# Exploring a minibinder against S-adenosylmethionine decarboxylase proenzyme

The target is S-adenosylmethionine decarboxylase proenzyme from Boseongicola aestuarii.

Target sequence: MVDGYDADPARLADLGALEEMLHEIPAQLGMHAISEPLVVEVGPLNPRDPGGISGVVLIAESHIGFHTFPARGFVTIDVYTCQPDLDCDRVTALLKEKFLIGNMDVHLVKRGARYPSEDIYPHQREMSDVS

Starting binder: SNRMEAVRAERFEVDGRNYLFLMARHGDNYVFFLWNLSKGIIEVVEYDPKSKYSASPKEVADAKFRYLYEEYVKNR

In silico complex, binder last:
Amino acid sequence: MVDGYDADPARLADLGALEEMLHEIPAQLGMHAISEPLVVEVGPLNPRDPGGISGVVLIAESHIGFHTFPARGFVTIDVYTCQPDLDCDRVTALLKEKFLIGNMDVHLVKRGARYPSEDIYPHQREMSDVS
Amino acid sequence: SNRMEAVRAERFEVDGRNYLFLMARHGDNYVFFLWNLSKGIIEVVEYDPKSKYSASPKEVADAKFRYLYEEYVKNR
């Protein structure tokens, strides 16, 4: 999961460019998209939030999604993957380039290890809390 | 086809937490998304065959929105 700050407002409001980026990103990360991107303009929540653009592309057991806040130069990006060997530096560099992000906060959550090896031990949640 | 078509997109706020409910068509399925915009993650992605439902898309959206709200939002 990525929070991007000081991003270019024009890029964050460009529906066509954002859609094109979602077409490109899966292949550039070695992923196989199972859908075309869905990119929609989403209306304001309140008077101080004029809205933004949400986009998602589906991958077999994964997804890439984002929501932009053009007026704030902010984007939040969810890269969900089952690939345990994903190159986080490559993902971060690609997203920074595509969204023209100035500063990033990156949060990595290992979600894929929960089910196959831990379904017979009911106390595995304590292990996931150790960090 | 591989094209997704948005049927309903609705932003809402609960106790300062921002959400987006998105319903789309994809092939023979509906796809439902519950985005937690405050955390920056998609908390729910659900596929249901369109043939599961006899109701209109709007009625399906209303029912699914209520279900996801009750299951993932109301008690958080």

Every structure and binding outcome here comes from computational prediction rather than experiment.

## Trial 1: L37->Q

Binder loop residue L37 rests against target H67. What does a polar amide do here?

Prediction: The modelled interface is about as good as before, so the starting binder remains the template, the design being mutated. Q37 hydrogen-bonds to target H67, but the binder shifts and loses packing elsewhere, perhaps cancelling the gain.

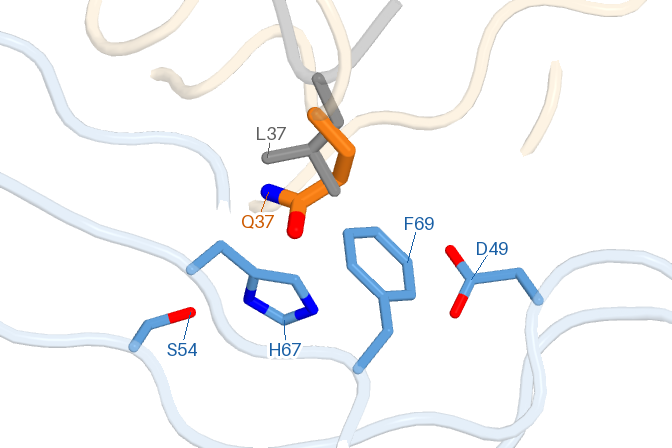
L37->Q beside target S54 and H67, with the old side chain gray, the new one orange and target residues blue. In every panel, a dashed line is a polar contact in that particular model; a bond that most other predictions lack is treated as absent in the text.

## Trial 2: R25->E, L37->Q, K39->R, A55->K

Binder K39 grazes target M1, while R25 and A55 have no stable partner. What if their mutations accompany L37->Q, beside target H67?

Prediction: The set is computed to be favorable and becomes the template. Q37 now hydrogen-bonds to target S54 as well as H67, and the other mutated residues gain no contacts. That polar bridge may help, although L37->Q alone is neutral.

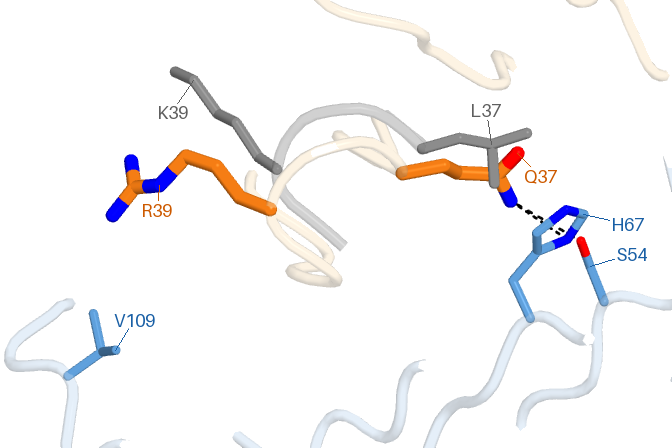
L37->Q and K39->R with target S54, H67 and V109.

## Trial 3: N2->I, N18->P, I41->V, V45->I

Binder N2 pairs its backbone with that of target E36, and strand residue N18 hydrogen-bonds to target N46 and D49. Binder I41 and V45 make only glancing contact. How do nonpolar replacements fare?

Prediction: They are computed to be strongly unfavorable, and the template stands. The binder cannot be placed reliably. Proline lacks asparagine's side-chain amide and suits strands poorly, making it a plausible but unproven cause.

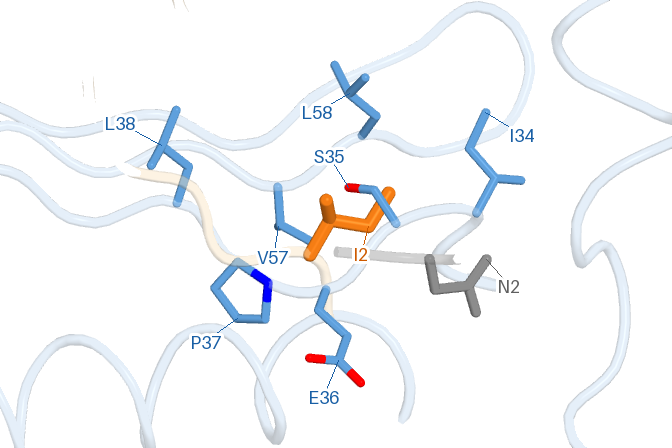
N2->I overlaid on the template's pose, near target S35 and E36.

## Trial 4: E46->D

E46, on the binder's fourth strand, has no lasting contact with the target. Does shortening it matter?

Prediction: The modelled interface improves, and D46 joins the template. It has no steady partner either, so the contacts do not explain the gain.

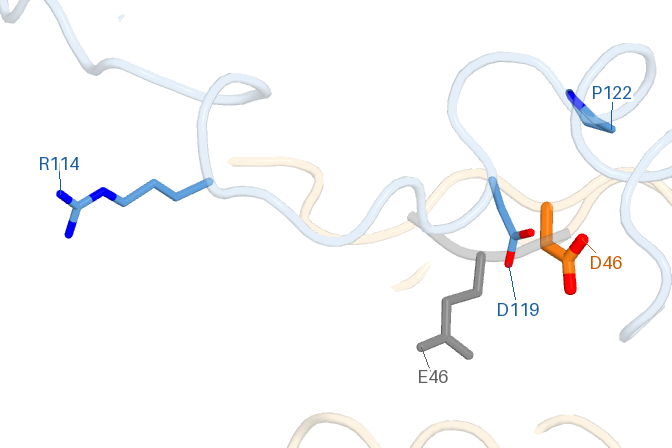
E46->D with target R114, D119 and P122.

## Trial 5: F12->L, G40->A, I42->H, Y47->F

Binder I42 lies against target V56 and H63 and makes a backbone hydrogen bond to D78. Binder Y47 meets target L58, while the binder's F12 and G40 only skim the surface. What follows from changing these strand positions?

Prediction: The modelled interface deteriorates sharply, and the mutations are dropped. The binder moves, and H42 keeps neither the packing nor the hydrogen bond. A polar ring may fit poorly where a branched hydrocarbon sits.

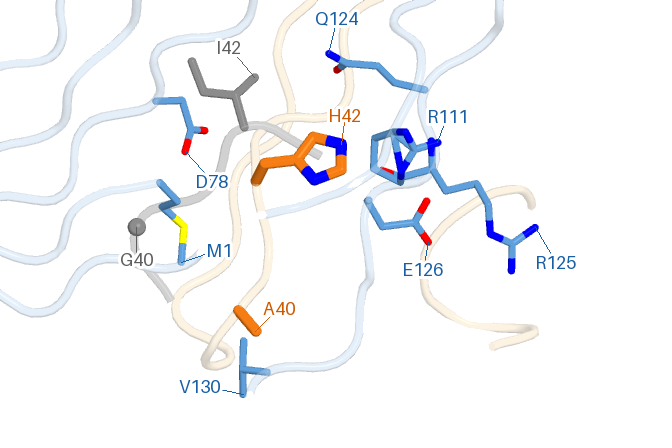
I42->H and G40->A near target M1, D78 and R111, with the old binder overlaid on the new pose.

## Trial 6: A6->P, Y47->S, D48->E, K58->E

On the binder's strands, A6 touches target L38 and Y47 touches target L58. Binder D48 and K58 lack steady partners. What happens when a proline arrives and an aromatic ring leaves?

Prediction: This combination is computed to be favorable and becomes the template. P6 still meets target L38. S47 lets go of target L58, but binder V31 takes up that contact, and binder Y72 reaches target R114. E48 grazes target R125, and E58 stays clear. The redistributed packing may account for the gain.

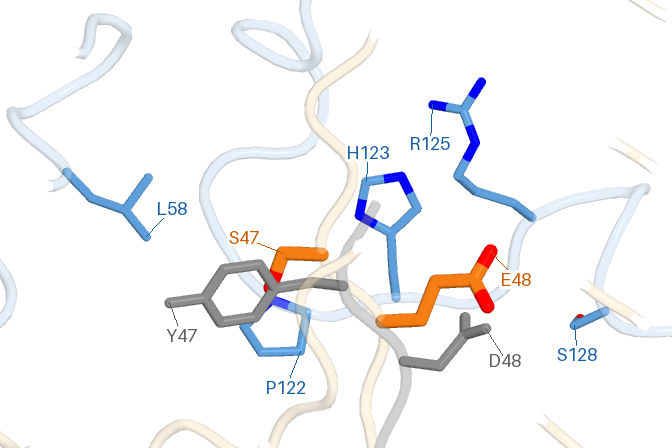
Y47->S and D48->E with target L58 and R125.

## Trial 7: M4->Y, A24->I, V45->M, Y53->N

Binder loop residue M4 nestles among target S35, L38, V56 and L58. Binder A24 grazes target L38, V45 meets target Y115, and Y53 has no stable partner. How does the target receive these replacements?

Prediction: A large deterioration of the modelled interface leaves the template unchanged. Y4 retains only target L38, M45 switches to target H63, and binder N2 loses its backbone pairing. Added bulk may push the binder out of position.

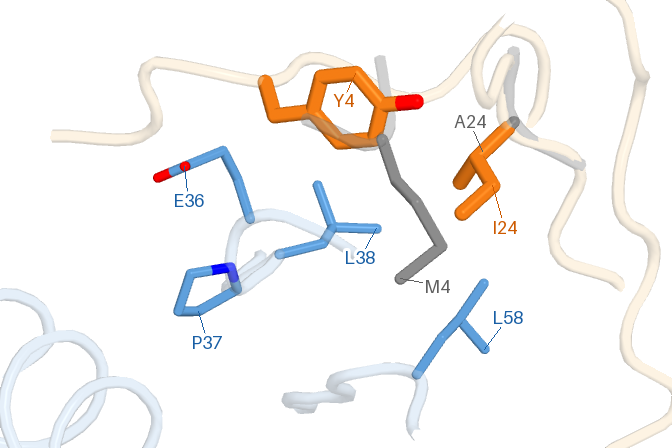
M4->Y and A24->I near target L38 and L58, with the old binder overlaid on the new pose.

## Trial 8: S1->K, F12->M, F33->W, A63->L

F33, on the binder's third strand, covers target V56 and L58. Binder S1, F12 and A63 make only faint contacts. What comes of a set that enlarges the ring at position 33?

Prediction: It is computed to be highly unfavorable and is discarded. W33 keeps the same partners, but the binder shifts and its M4 loses target V56. The indole may crowd this patch, though the other mutations could contribute.

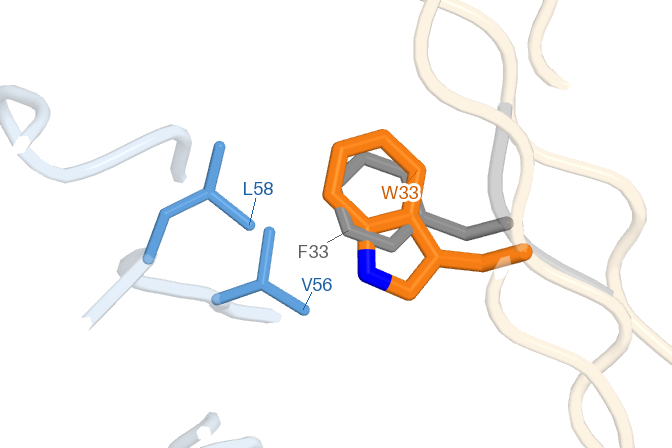
F33->W with target V56 and L58.

## Trial 9: M4->L, R39->Y, E48->A, L68->D

Binder M4 spans the hydrophobic patch around target V56. The binder's R39 and E48 barely reach the target, and its L68 makes no steady contact. Can leucine stand in for methionine in this company?

Prediction: The modelled interface deteriorates, so the template stays. L4 misses target V56, suggesting that methionine's flexible reach matters. Contacts with target R114 and Y115 also vanish, possibly because aspartate at position 68 unsettles the binder's helix.

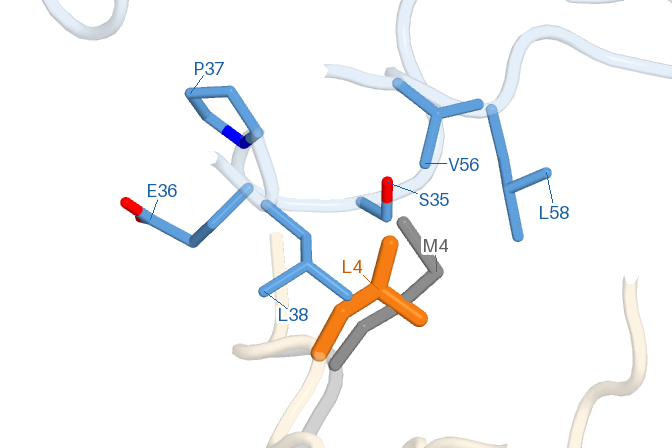
M4->L with target S35, L38, V56 and L58.

## Trial 10: Q37->S

Binder Q37 hydrogen-bonds to target S54 and H67. Does a smaller polar side chain serve?

Prediction: The mutation is computed to be strongly unfavorable, and Q37 stays. S37 holds no stable contact with the target. Serine can form hydrogen bonds, but it is probably too short to cross this gap.

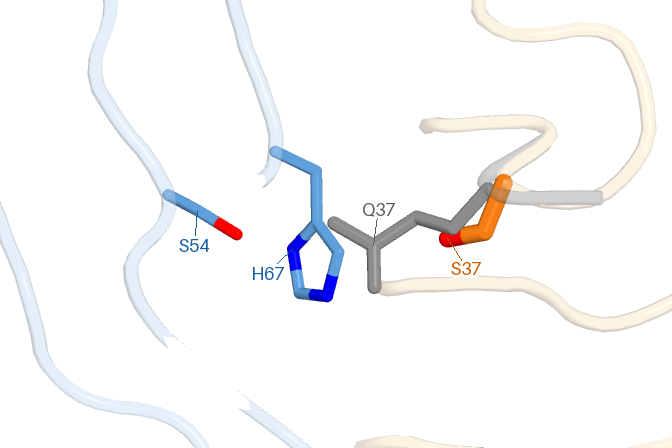
Q37->S with target S54 and H67.

## Trial 11: D46->E

In the current template, binder D46 brushes target P116. What does restoring glutamate do?

Prediction: The computed effect is neutral, and D46 is retained. E46 has no steady partner, and the binder shifts. Set beside trial 4, this suggests that aspartate's advantage is uncertain or depends on the surrounding sequence.

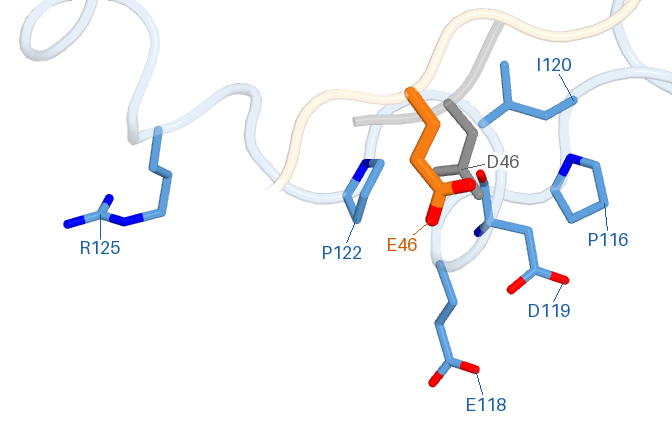
D46->E with target P116, D119 and R125.

## Trial 12: F12->T, A24->L, N29->S, K55->P

Binder F12 grazes target L45, and A24 grazes target L38. Binder N29 has no regular partner, while loop residue K55 now meets target S131. How do these mutations fare together?

Prediction: The modelled interface deteriorates greatly, and none is kept. L24 presses on target L38, but binder M4 loses target V56, binder L20 loses target V42, and P55 disengages. Leucine may gain its contact at its neighbors' expense.

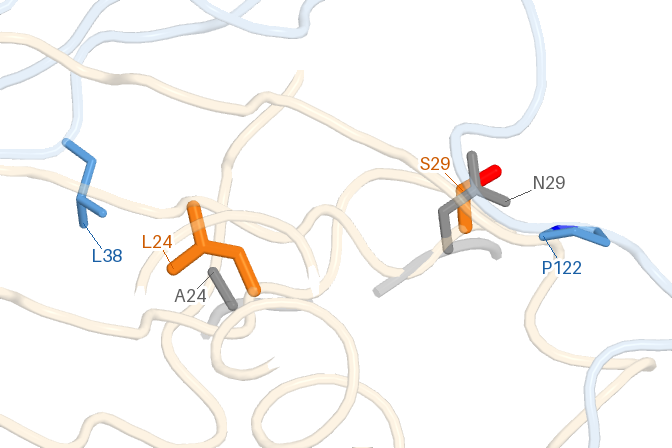
A24->L and N29->S with target L38 and P122.

## Trial 13: W35->Y

Binder strand residue W35 lies across target S54, G55, V56, G65 and F66. What does a smaller ring bearing a hydroxyl offer?

Prediction: The swap is computed to be unfavorable, and W35 remains. Y35 hydrogen-bonds to the backbone of target G65 and F66 but gives up S54 and G55. Glycines leave a strand's surface open, and broad indole coverage seems worth more here than the new bonds.

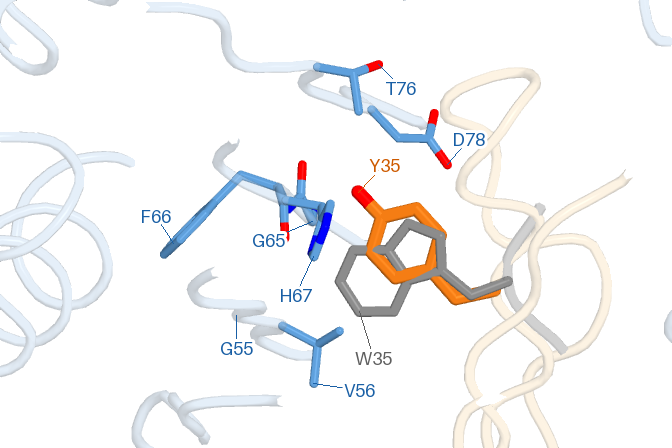
W35->Y with target G55, V56, G65 and F66.

## Trial 14: S1->A, E13->L, P49->D, K64->R

Binder strand residue E13 touches target L45 and hydrogen-bonds to N46. On the binder's helix, K64 meets target M127, while binder S1 and P49 make little or no contact. What results from replacing them?

Prediction: The modelled interface deteriorates steeply, and the template holds. Neither L13 nor R64 stays in contact. Leucine's inability to form glutamate's hydrogen bond may be part of the cause.

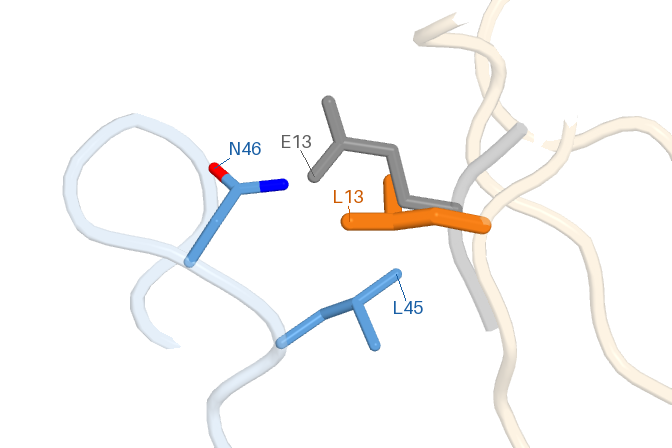
E13->L with target L45 and N46.

## Trial 15: N18->Y

N18, on the binder's second strand, rests on target L45 and hydrogen-bonds to N46 and D49. How does tyrosine suit this target loop?

Prediction: It is computed to be very unfavorable, so N18 is kept. Y18 touches target L45 and D49 without the hydrogen bonds, and binder E13 slips off target L45. The loop appears to need a compact amide.

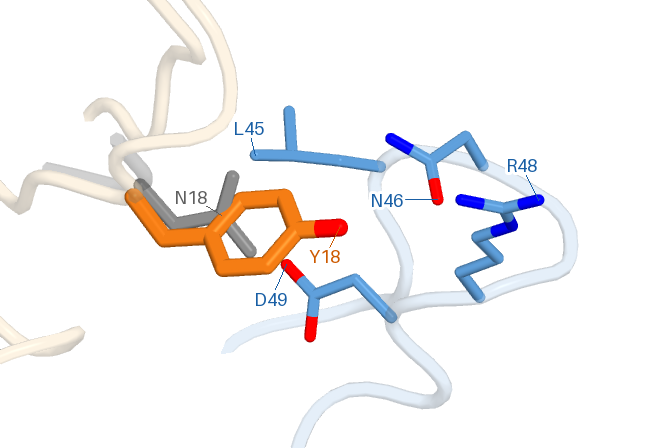
N18->Y with target L45, N46 and D49.

## Trial 16: R11->N, A24->R, V45->R, A63->L

Binder strand residue R11 lies along target V42 and L45, hydrogen-bonds to the G43 backbone and forms a salt bridge with D49. Binder V45 meets target Y115, while the binder's A24 and A63 make light contact. What if arginine leaves one site and appears at others?

Prediction: The set is computed to be severely unfavorable and is rejected. No reliable binding arrangement emerges. Losing the salt bridge and placing charges near hydrophobic residues are both plausible causes.

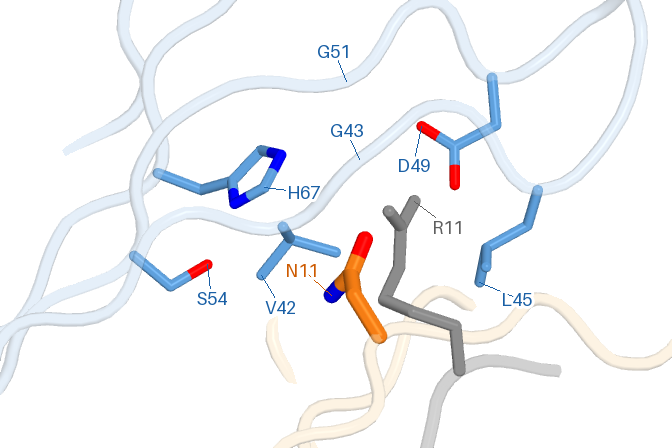
R11->N with target V42, G43, L45 and D49.

## What the predictions favor

The best design is the template from trial 6, which also carries the mutations of trials 2 and 4. Its modelled interface is confidently predicted and greatly improved over the start.

Final binder: SNRMEPVRAERFEVDGRNYLFLMAEHGDNYVFFLWNQSRGIIEVVDSEPKSKYSKSPEEVADAKFRYLYEEYVKNR

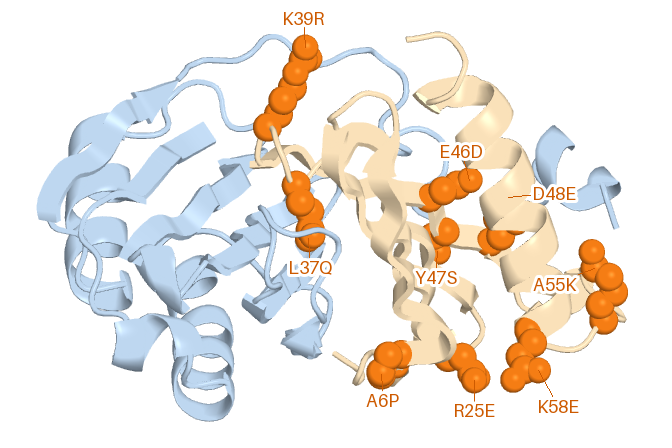
The final complex, with the target pale blue, the binder pale orange and side chains that differ from the start as orange spheres.

The predictions favor hydrophobic cover over the target's strands. Flexible binder M4 and aromatic F33 share target V56 and L58, and broad W35 spans target G55 and G65. Branched binder I42 meets target V56 and H63 while adding backbone hydrogen bonds.

Around this patch, they favor polar side chains of suitable length: binder Q37 for target S54 and H67, and binder R11, E13 and N18 for the target loop bearing N46 and D49. Single mutations support N18, W35 and Q37 most directly, while the other preferences are inferred from grouped mutations.

They disfavor shortening binder Q37, shrinking W35 or replacing the amide of N18. More tentatively, they argue against extra bulk at binder positions 4, 24, 33 and 45, where a larger side chain may disturb the packing already in place.